Target, a MafI family immunity protein from Actinomycetes: MDAVEYTAEIKELLEESLISTPSVAVDVRDLLVAGEFSLAFDTMCSWIYEDELPISSDFYERLVRLSEDLGSHDLITLMHELVTG

Starting nanobody, numbered sequentially along the chain: QVQLQESGGGLVAAGGSLRLSCAASGNTLEHLTAGWYRQAPGKERELVASITTDGSTNYADSVKGRFTISRDNAKNTVYLAMASLKPEDTAVYYCAAYVPLYYYYGGGSTRRKDYWGQGTQVTVSS

In silico complex, binder last:
């Protein structure tokens, strides 16, 4: 993936997520503008995991795909517990 | 959610050995730093040993050369092999595991989510 693709995918996931805190959305978008794609991804996933927000299986598969591409594996295996449906 | 359950504690004579086990359920330990802490009566809880995801270990000075931490990811378990036990090692031993969390606030600082077991008593008789 290139920078345009990372930005688009992470923004889409963020919007689809149950993250309700507006400052998180601002923070993730600021990181994307700065080109910090791994940190943006890790920040989004950290909020989802800490708040135990449910995710769909499709959402999770997209997280897995991004994690492999970005090399950001620390949290993704654990996040499988959040999959509903 | 990771649930941690310690086992292997008990009464042992000074100079003896024990192996503590920490079995995890609910999720994998593979991507977590894990460790053992202990708390003796009237004392603060202290780190005994830790092991990172890549296998790097750290030990309190008081146990170096006597205790060995290890992990077996296939069994989802962390171990503490304790040798040459002393009465001073008497304590409740707790297993802990840590998930790193990343936040942009503070310039992309990290925090951690901690999981703890309920503890297992180790008593070393003189």
């Amino acid at each position: 993936m290139d920078a345009v693709e990372y930005t688009a995918e992470i923004k889409e996931l963020l919007e689809e997520s149950l993250i309700s805190t507006p400052s998180v959305a601002v923070d993730v978008r600021d990181l994307l503008v700065a080109g910090e794609f791994s940190l943006a991804f890790d920040t989004m996933c950290s909020w989802i995991y800490e708040d135990e927000l449910p995710i769909s299986s499709d959402f999770y598969e997209r997280l897995v795909r991004l994690s492999e591409d970005l090399g950001s594996h620390d949290l993704i295996t654990l996040m499988h517990e959040l999959v509903t449906g | 959610q990771v649930q941690l359950q310690e086992s292997g504690g008990g009464l042992v004579a000074a100079g003896g050995s024990l192996r503590l086990s920490c079995a995890a359920s609910g999720n994998t330990l593979e991507h977590l730093t894990a460790g053992w802490y202990r708390q003796a009566p009237g004392k603060e809880r202290e780190l005994v040993a830790s092991i990172t995801t890549d296998g790097s270990t750290n030990y309190a000075d008081s146990v170096k050369g006597r205790f060995t931490i290890s992990r077996d990811n296939a069994k989802n378990t962390v171990y503490l092999a304790m040798a040459s036990l002393k009465p001073e090692d008497t304590a409740v031993y707790y297993c802990a595991a840590y998930v790193p969390l990343y936040y942009y606030y503070g310039g992309g600082s990290t925090r951690r989510k901690d999981y703890w077991g309920q503890g297992t008593q180790v008593t070393v008789s003189s």

All structures and outcomes here are computed predictions, and none has been checked by experiment.

## Mutant 1: Gly26

With isoleucine in place of the nanobody's Gly26, in CDR1, predicted affinity decreases. Neither the starting design nor this mutant docks reliably in the model, so contacts cannot explain the result. The start remains the working design.

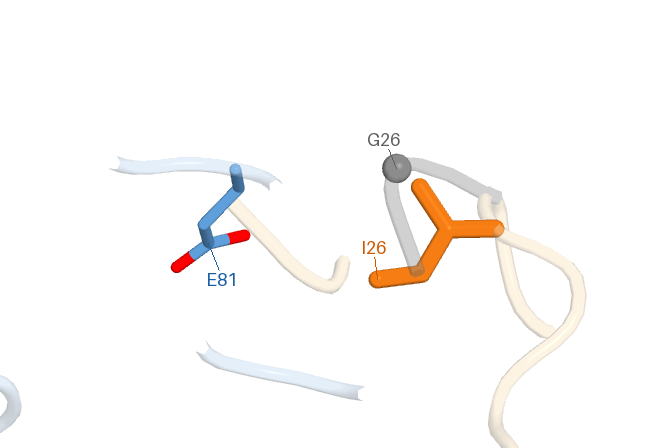
Isoleucine in place of Gly26 near target Glu81, with the old residue gray, the new one orange and the target blue. Here and below, any dashes link polar atoms that lie close in one sampled model; the description keeps to bonds found in a majority of the models.

## Mutant 2: Tyr105

Asparagine in place of Tyr105, in CDR3, leaves predicted affinity about level. Trading the ring for a small amide does nothing to settle the binding mode, and the change is dropped.

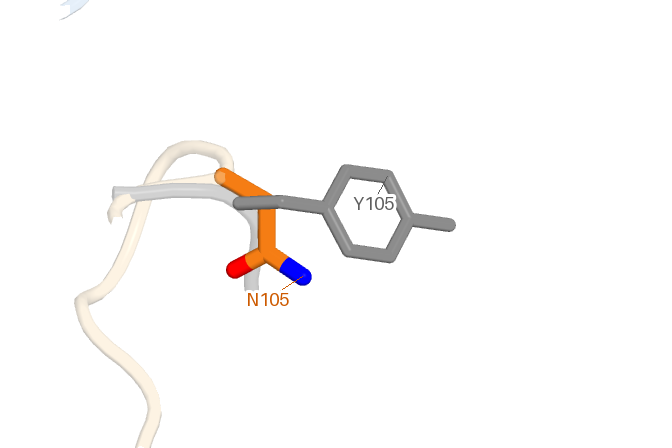
Asparagine in place of Tyr105, with no target residue near enough to draw.

## Mutant 3: Leu101

Threonine in place of Leu101, also in CDR3, decreases predicted affinity. The side chain becomes shorter and more polar, but the placement is too uncertain to say what it touches.

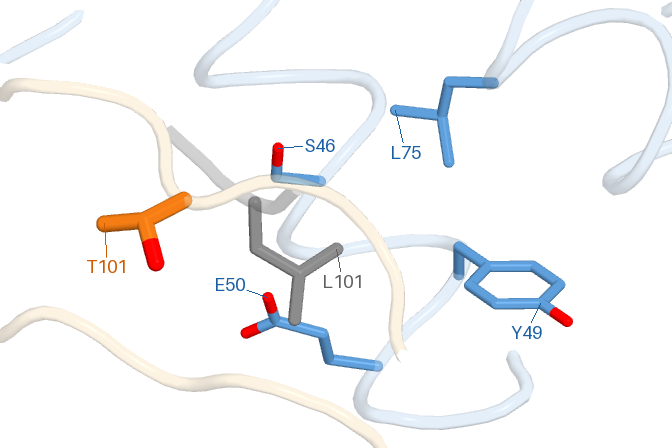
Threonine in place of Leu101, beside target Ser46, Tyr49, Glu50 and Leu75.

## Mutant 4: Leu101 and Lys113

Serine in place of Leu101 and valine in place of Lys113 together decrease predicted affinity. CDR3 gives up a hydrophobic side chain and a positive charge. The pose is still unresolved, and the two effects cannot be separated.

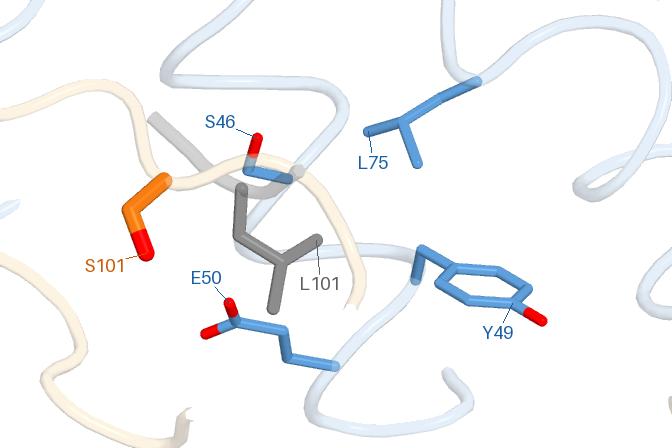
Serine in place of Leu101, beside target Ser46, Tyr49, Glu50 and Leu75.

## Mutant 5: Leu101

Predicted affinity decreases with phenylalanine in place of Leu101. No dependable contacts emerge, but since a larger hydrophobic residue and smaller polar ones all fare worse, leucine's particular size and shape may matter.

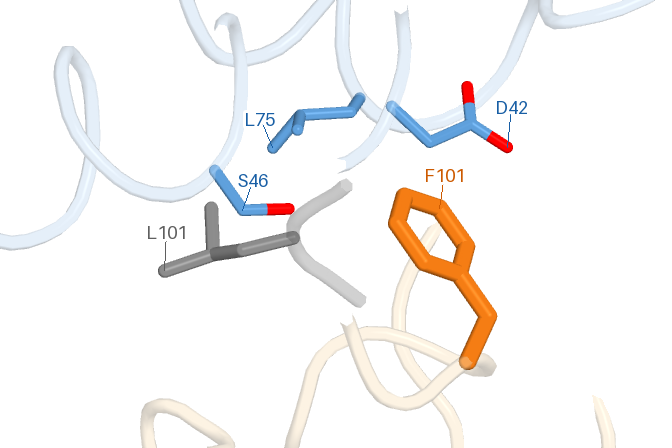
Phenylalanine in place of Leu101 near target Asp42, Ser46 and Leu75, with the old binder laid onto the new pose.

## Mutant 6: Thr28

Isoleucine in place of Thr28, in CDR1, brings a decrease in predicted affinity. A hydroxyl gives way to hydrocarbon, but without a trustworthy pose the cause stays open. The working design is still the start.

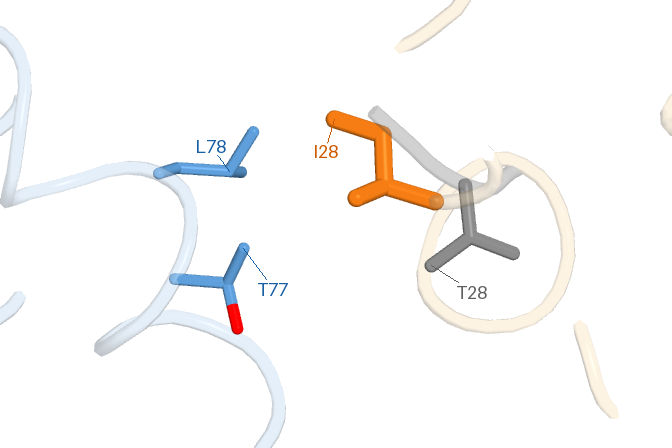
Isoleucine in place of Thr28 near target Thr77 and Leu78, with the old binder laid onto the new pose.

## Mutant 7: Val99 and Tyr103

With isoleucine in place of Val99 and phenylalanine in place of Tyr103, predicted affinity increases. The nanobody now takes a credible pose against the target's helices. Ile99 rests on the target's Asp74, Leu75 and Leu78, while Phe103 lies against its Ser46, Trp47 and Glu50.

Both CDR3 changes add hydrophobic character, which plausibly suits the leucines and tryptophan, though neither can be credited alone. This mutant becomes the working design.

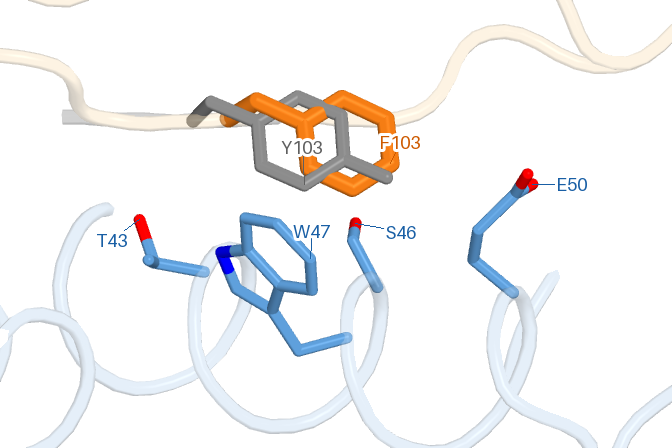
Phenylalanine in place of Tyr103, among target Thr43, Ser46, Trp47 and Glu50.

## Mutant 8: Gly26 and Tyr104

Histidine in place of Gly26 and methionine in place of Tyr104 decrease predicted affinity sharply. In the working design, Gly26 grazes target Glu81 and CDR3's Tyr104 leans on target Asp27 and Leu31. The mutant has no reliable pose. Added bulk at 26, the missing ring at 104, or both could be responsible.

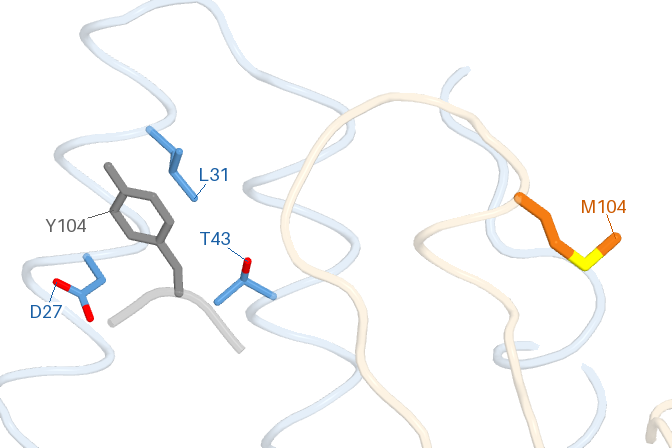
Methionine in place of Tyr104 near target Asp27, Leu31 and Thr43, with the mutant laid onto the earlier pose.

## Mutant 9: Tyr102

Predicted affinity holds steady with threonine in place of Tyr102, in CDR3. Tyrosine packs against target Asp42, whereas threonine hydrogen-bonds to it, and both keep a backbone hydrogen bond to target Ser46. Elsewhere, the nanobody's Gln1 stops packing on target Glu52. Gains and losses may cancel, and the working design keeps tyrosine.

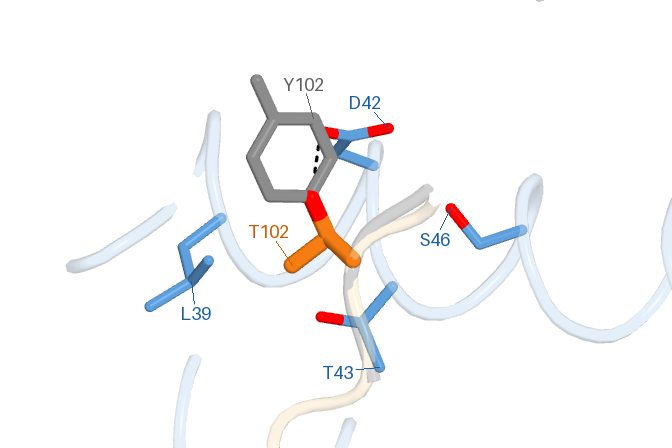
Threonine in place of Tyr102, beside target Leu39, Asp42, Thr43 and Ser46.

## Mutant 10: Tyr102

Glutamate in place of Tyr102 causes a large decrease in predicted affinity. The model no longer places the nanobody with confidence. Tyrosine and threonine are both uncharged and both tolerated next to target Asp42, so repulsion between carboxylates is a likely cause.

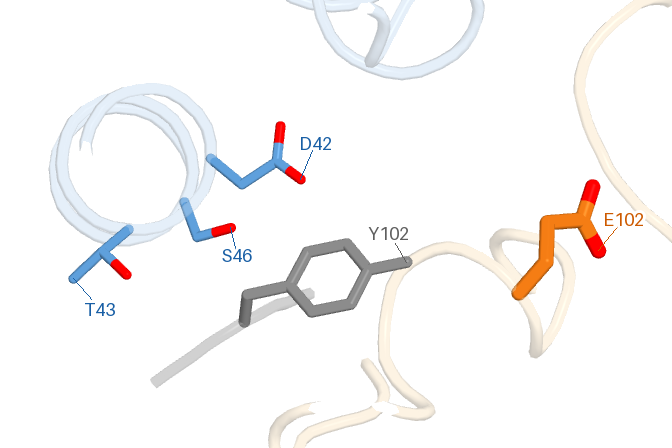
Glutamate in place of Tyr102 near target Asp42, Thr43 and Ser46, with the mutant laid onto the earlier pose.

## Mutant 11: His31 and Tyr104

Arginine in place of His31 and asparagine in place of Tyr104 leave predicted affinity essentially unchanged. In CDR1, His31 hydrogen-bonds to target Asp74 and packs against it and Thr77. Arginine keeps that packing and forms a salt bridge with Asp74 instead.

Asn104 still touches target Asp27 but loses target Leu31, while the nanobody's Tyr102 picks up target Leu39. These shifts may offset one another. Neither change is kept.

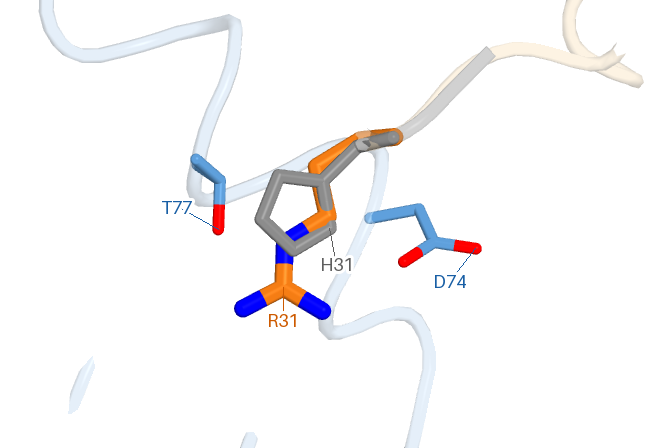
Arginine in place of His31, beside target Asp74 and Thr77.

## Mutant 12: Tyr115

Phenylalanine in place of Tyr115, at the end of CDR3, increases predicted affinity. Removing the hydroxyl costs a hydrogen bond to target Tyr49 and leaves only a glancing contact with it. The contacts do not explain the gain, but that bond appears dispensable. Phe115 joins the working design.

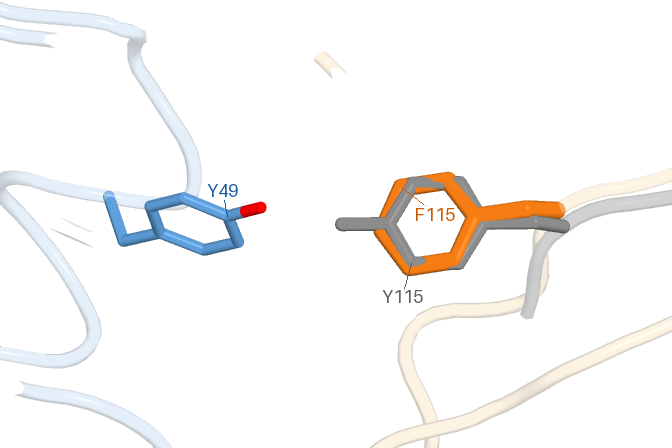
Phenylalanine in place of Tyr115, beside target Tyr49.

## Mutant 13: Thr53 and Tyr102

Predicted affinity increases with isoleucine in place of Thr53 and threonine in place of Tyr102. Thr53, in CDR2, has no lasting contact with the target, whereas Ile53 packs against target Asp74. Thr102 again swaps packing on target Asp42 for a hydrogen bond and keeps the backbone bond to Ser46. The nanobody's His31 also reaches target Leu78, and its Phe115 settles against target Tyr49.

Thr102 alone made no difference earlier, which points toward Ile53 or the combination, but Ile53 is not tested separately. Both changes are carried forward.

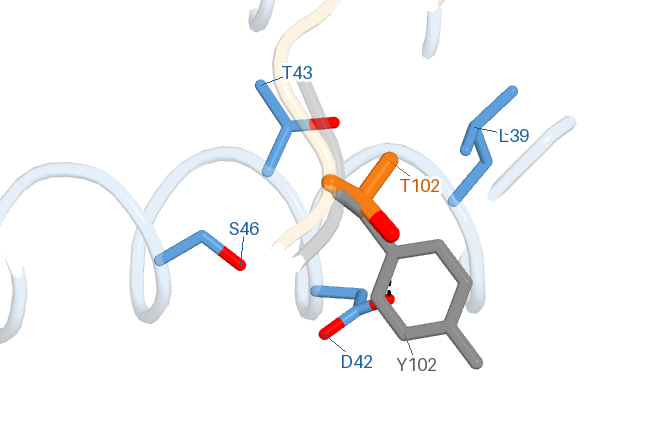
Threonine in place of Tyr102, beside target Leu39, Asp42, Thr43 and Ser46.

## Mutant 14: Tyr104 and Tyr105

With histidine in place of Tyr104 and arginine in place of Tyr105, predicted affinity decreases steeply. In the working design, Tyr104 covers target Asp27 and Leu31, and Tyr105 lies on target Trp47. The mutant's placement is uncertain. Losing both neighboring tyrosines may remove too much packing, though neither change is isolated.

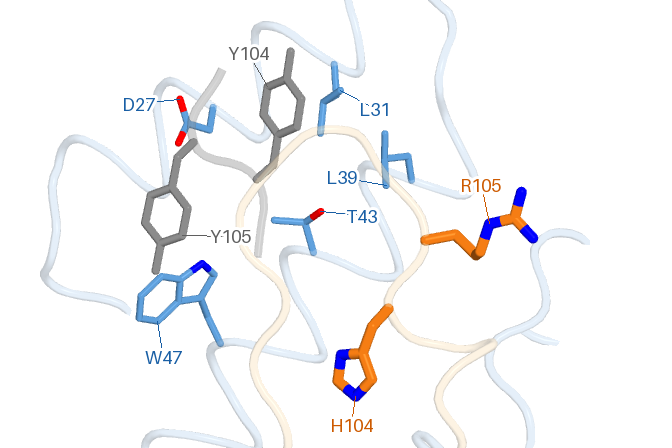
Histidine in place of Tyr104 and arginine in place of Tyr105 near target Asp27, Leu31, Leu39, Thr43 and Trp47, with the mutant laid onto the earlier pose.

## Mutant 15: Pro100

Glutamate in place of Pro100, in CDR3, yields an increase in predicted affinity. Neither residue makes steady contact with the target, and the nanobody's Tyr105 loses its packing on target Trp47, so contacts do not account for the gain. Removing proline's backbone constraint may let the loop sit more comfortably. Glu100 enters the working design.

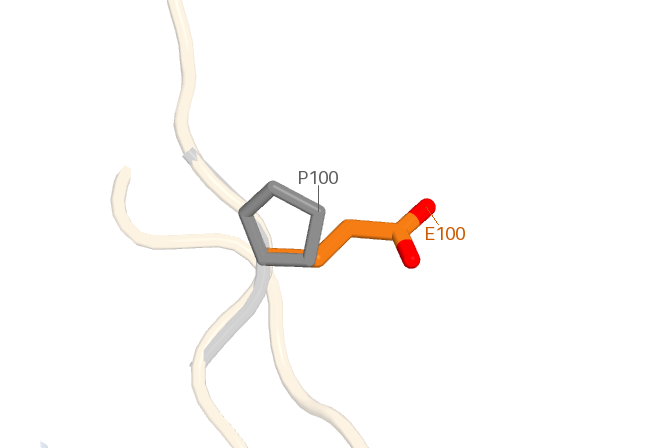
Glutamate in place of Pro100, with no target residue near enough to draw.

## Mutant 16: His31

Tyrosine in place of His31 decreases predicted affinity by a wide margin. The larger ring still packs on target Asp74 and Thr77, but loses histidine's hydrogen bond to Asp74 and its contact with Leu78. The nanobody's Ile99 also leaves Asp74. Since arginine, tolerated in mutant 11, makes a salt bridge here, this position seems to need a polar partner for Asp74. His31 stays.

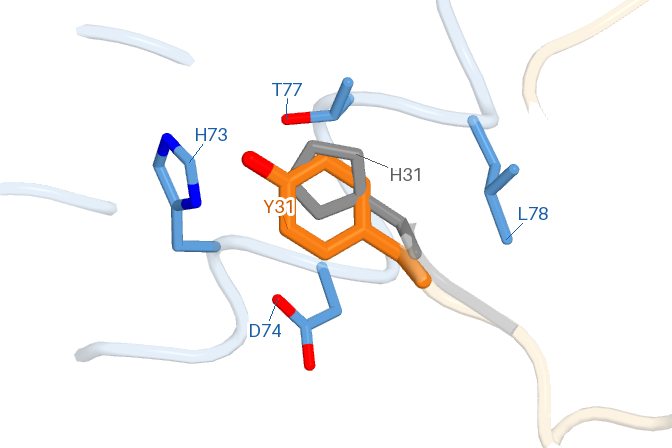
Tyrosine in place of His31, beside target His73, Asp74, Thr77 and Leu78.

## Mutant 17: Leu101 and Tyr104

Predicted affinity decreases greatly with valine in place of Leu101 and aspartate in place of Tyr104. Leucine spans target Ser46, Tyr49, Glu50 and Leu75, but the shorter valine reaches only Ser46. Asp104 loses target Leu31 and just brushes target Asp27, a like charge. Lost packing and repulsion could both contribute, and neither change is kept.

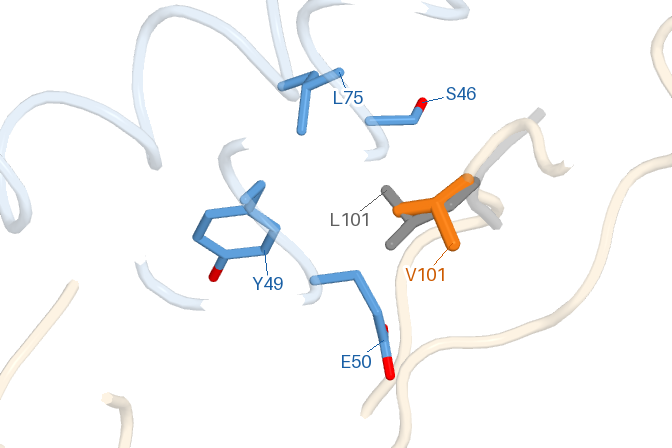
Valine in place of Leu101, beside target Ser46, Tyr49, Glu50 and Leu75.

## The final design and what the target favors

The best design overall is mutant 15, which carries Ile53, Ile99, Glu100, Thr102, Phe103 and Phe115. Its predicted affinity is far above the start's, and its modelled interface is moderately confident.

Final sequence: QVQLQESGGGLVAAGGSLRLSCAASGNTLEHLTAGWYRQAPGKERELVASITIDGSTNYADSVKGRFTISRDNAKNTVYLAMASLKPEDTAVYYCAAYIELTFYYGGGSTRRKDFWGQGTQVTVSS

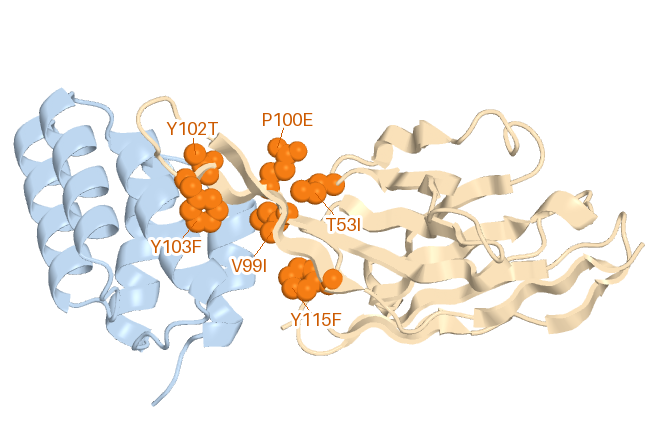
The final complex, with the target pale blue, the nanobody pale orange and the side chains that differ from the start as orange spheres.

The predictions favor hydrophobic CDR3 side chains against the target's helices: isoleucine at 99 on target Leu75 and Leu78, leucine at 101 between target Tyr49 and Leu75, and phenylalanines at 103 and 115 on target Trp47 and Tyr49, respectively. Tyrosine at 104 covers target Asp27 and Leu31. Outside CDR3, the nanobody's Leu32 meets target Leu78 and its Ile53 meets target Asp74.

The target's acidic residues appear to want hydrogen-bond donors or positive charges. The nanobody's His31 pairs with Asp74, Thr102 with Asp42, Asn27 with Glu81, and Gln1 and Lys113 with Glu52, although not all of these pairings are tested individually.

The predictions argue against replacing Leu101, putting tyrosine at 31, adding bulk at 26, placing isoleucine at 28, or exchanging the tyrosines at 104 and 105 together. They also disfavor acidic side chains facing the target's aspartates, clearly at 102 and possibly at 104, whereas glutamate is favored at 100, where it makes no steady contact with the target.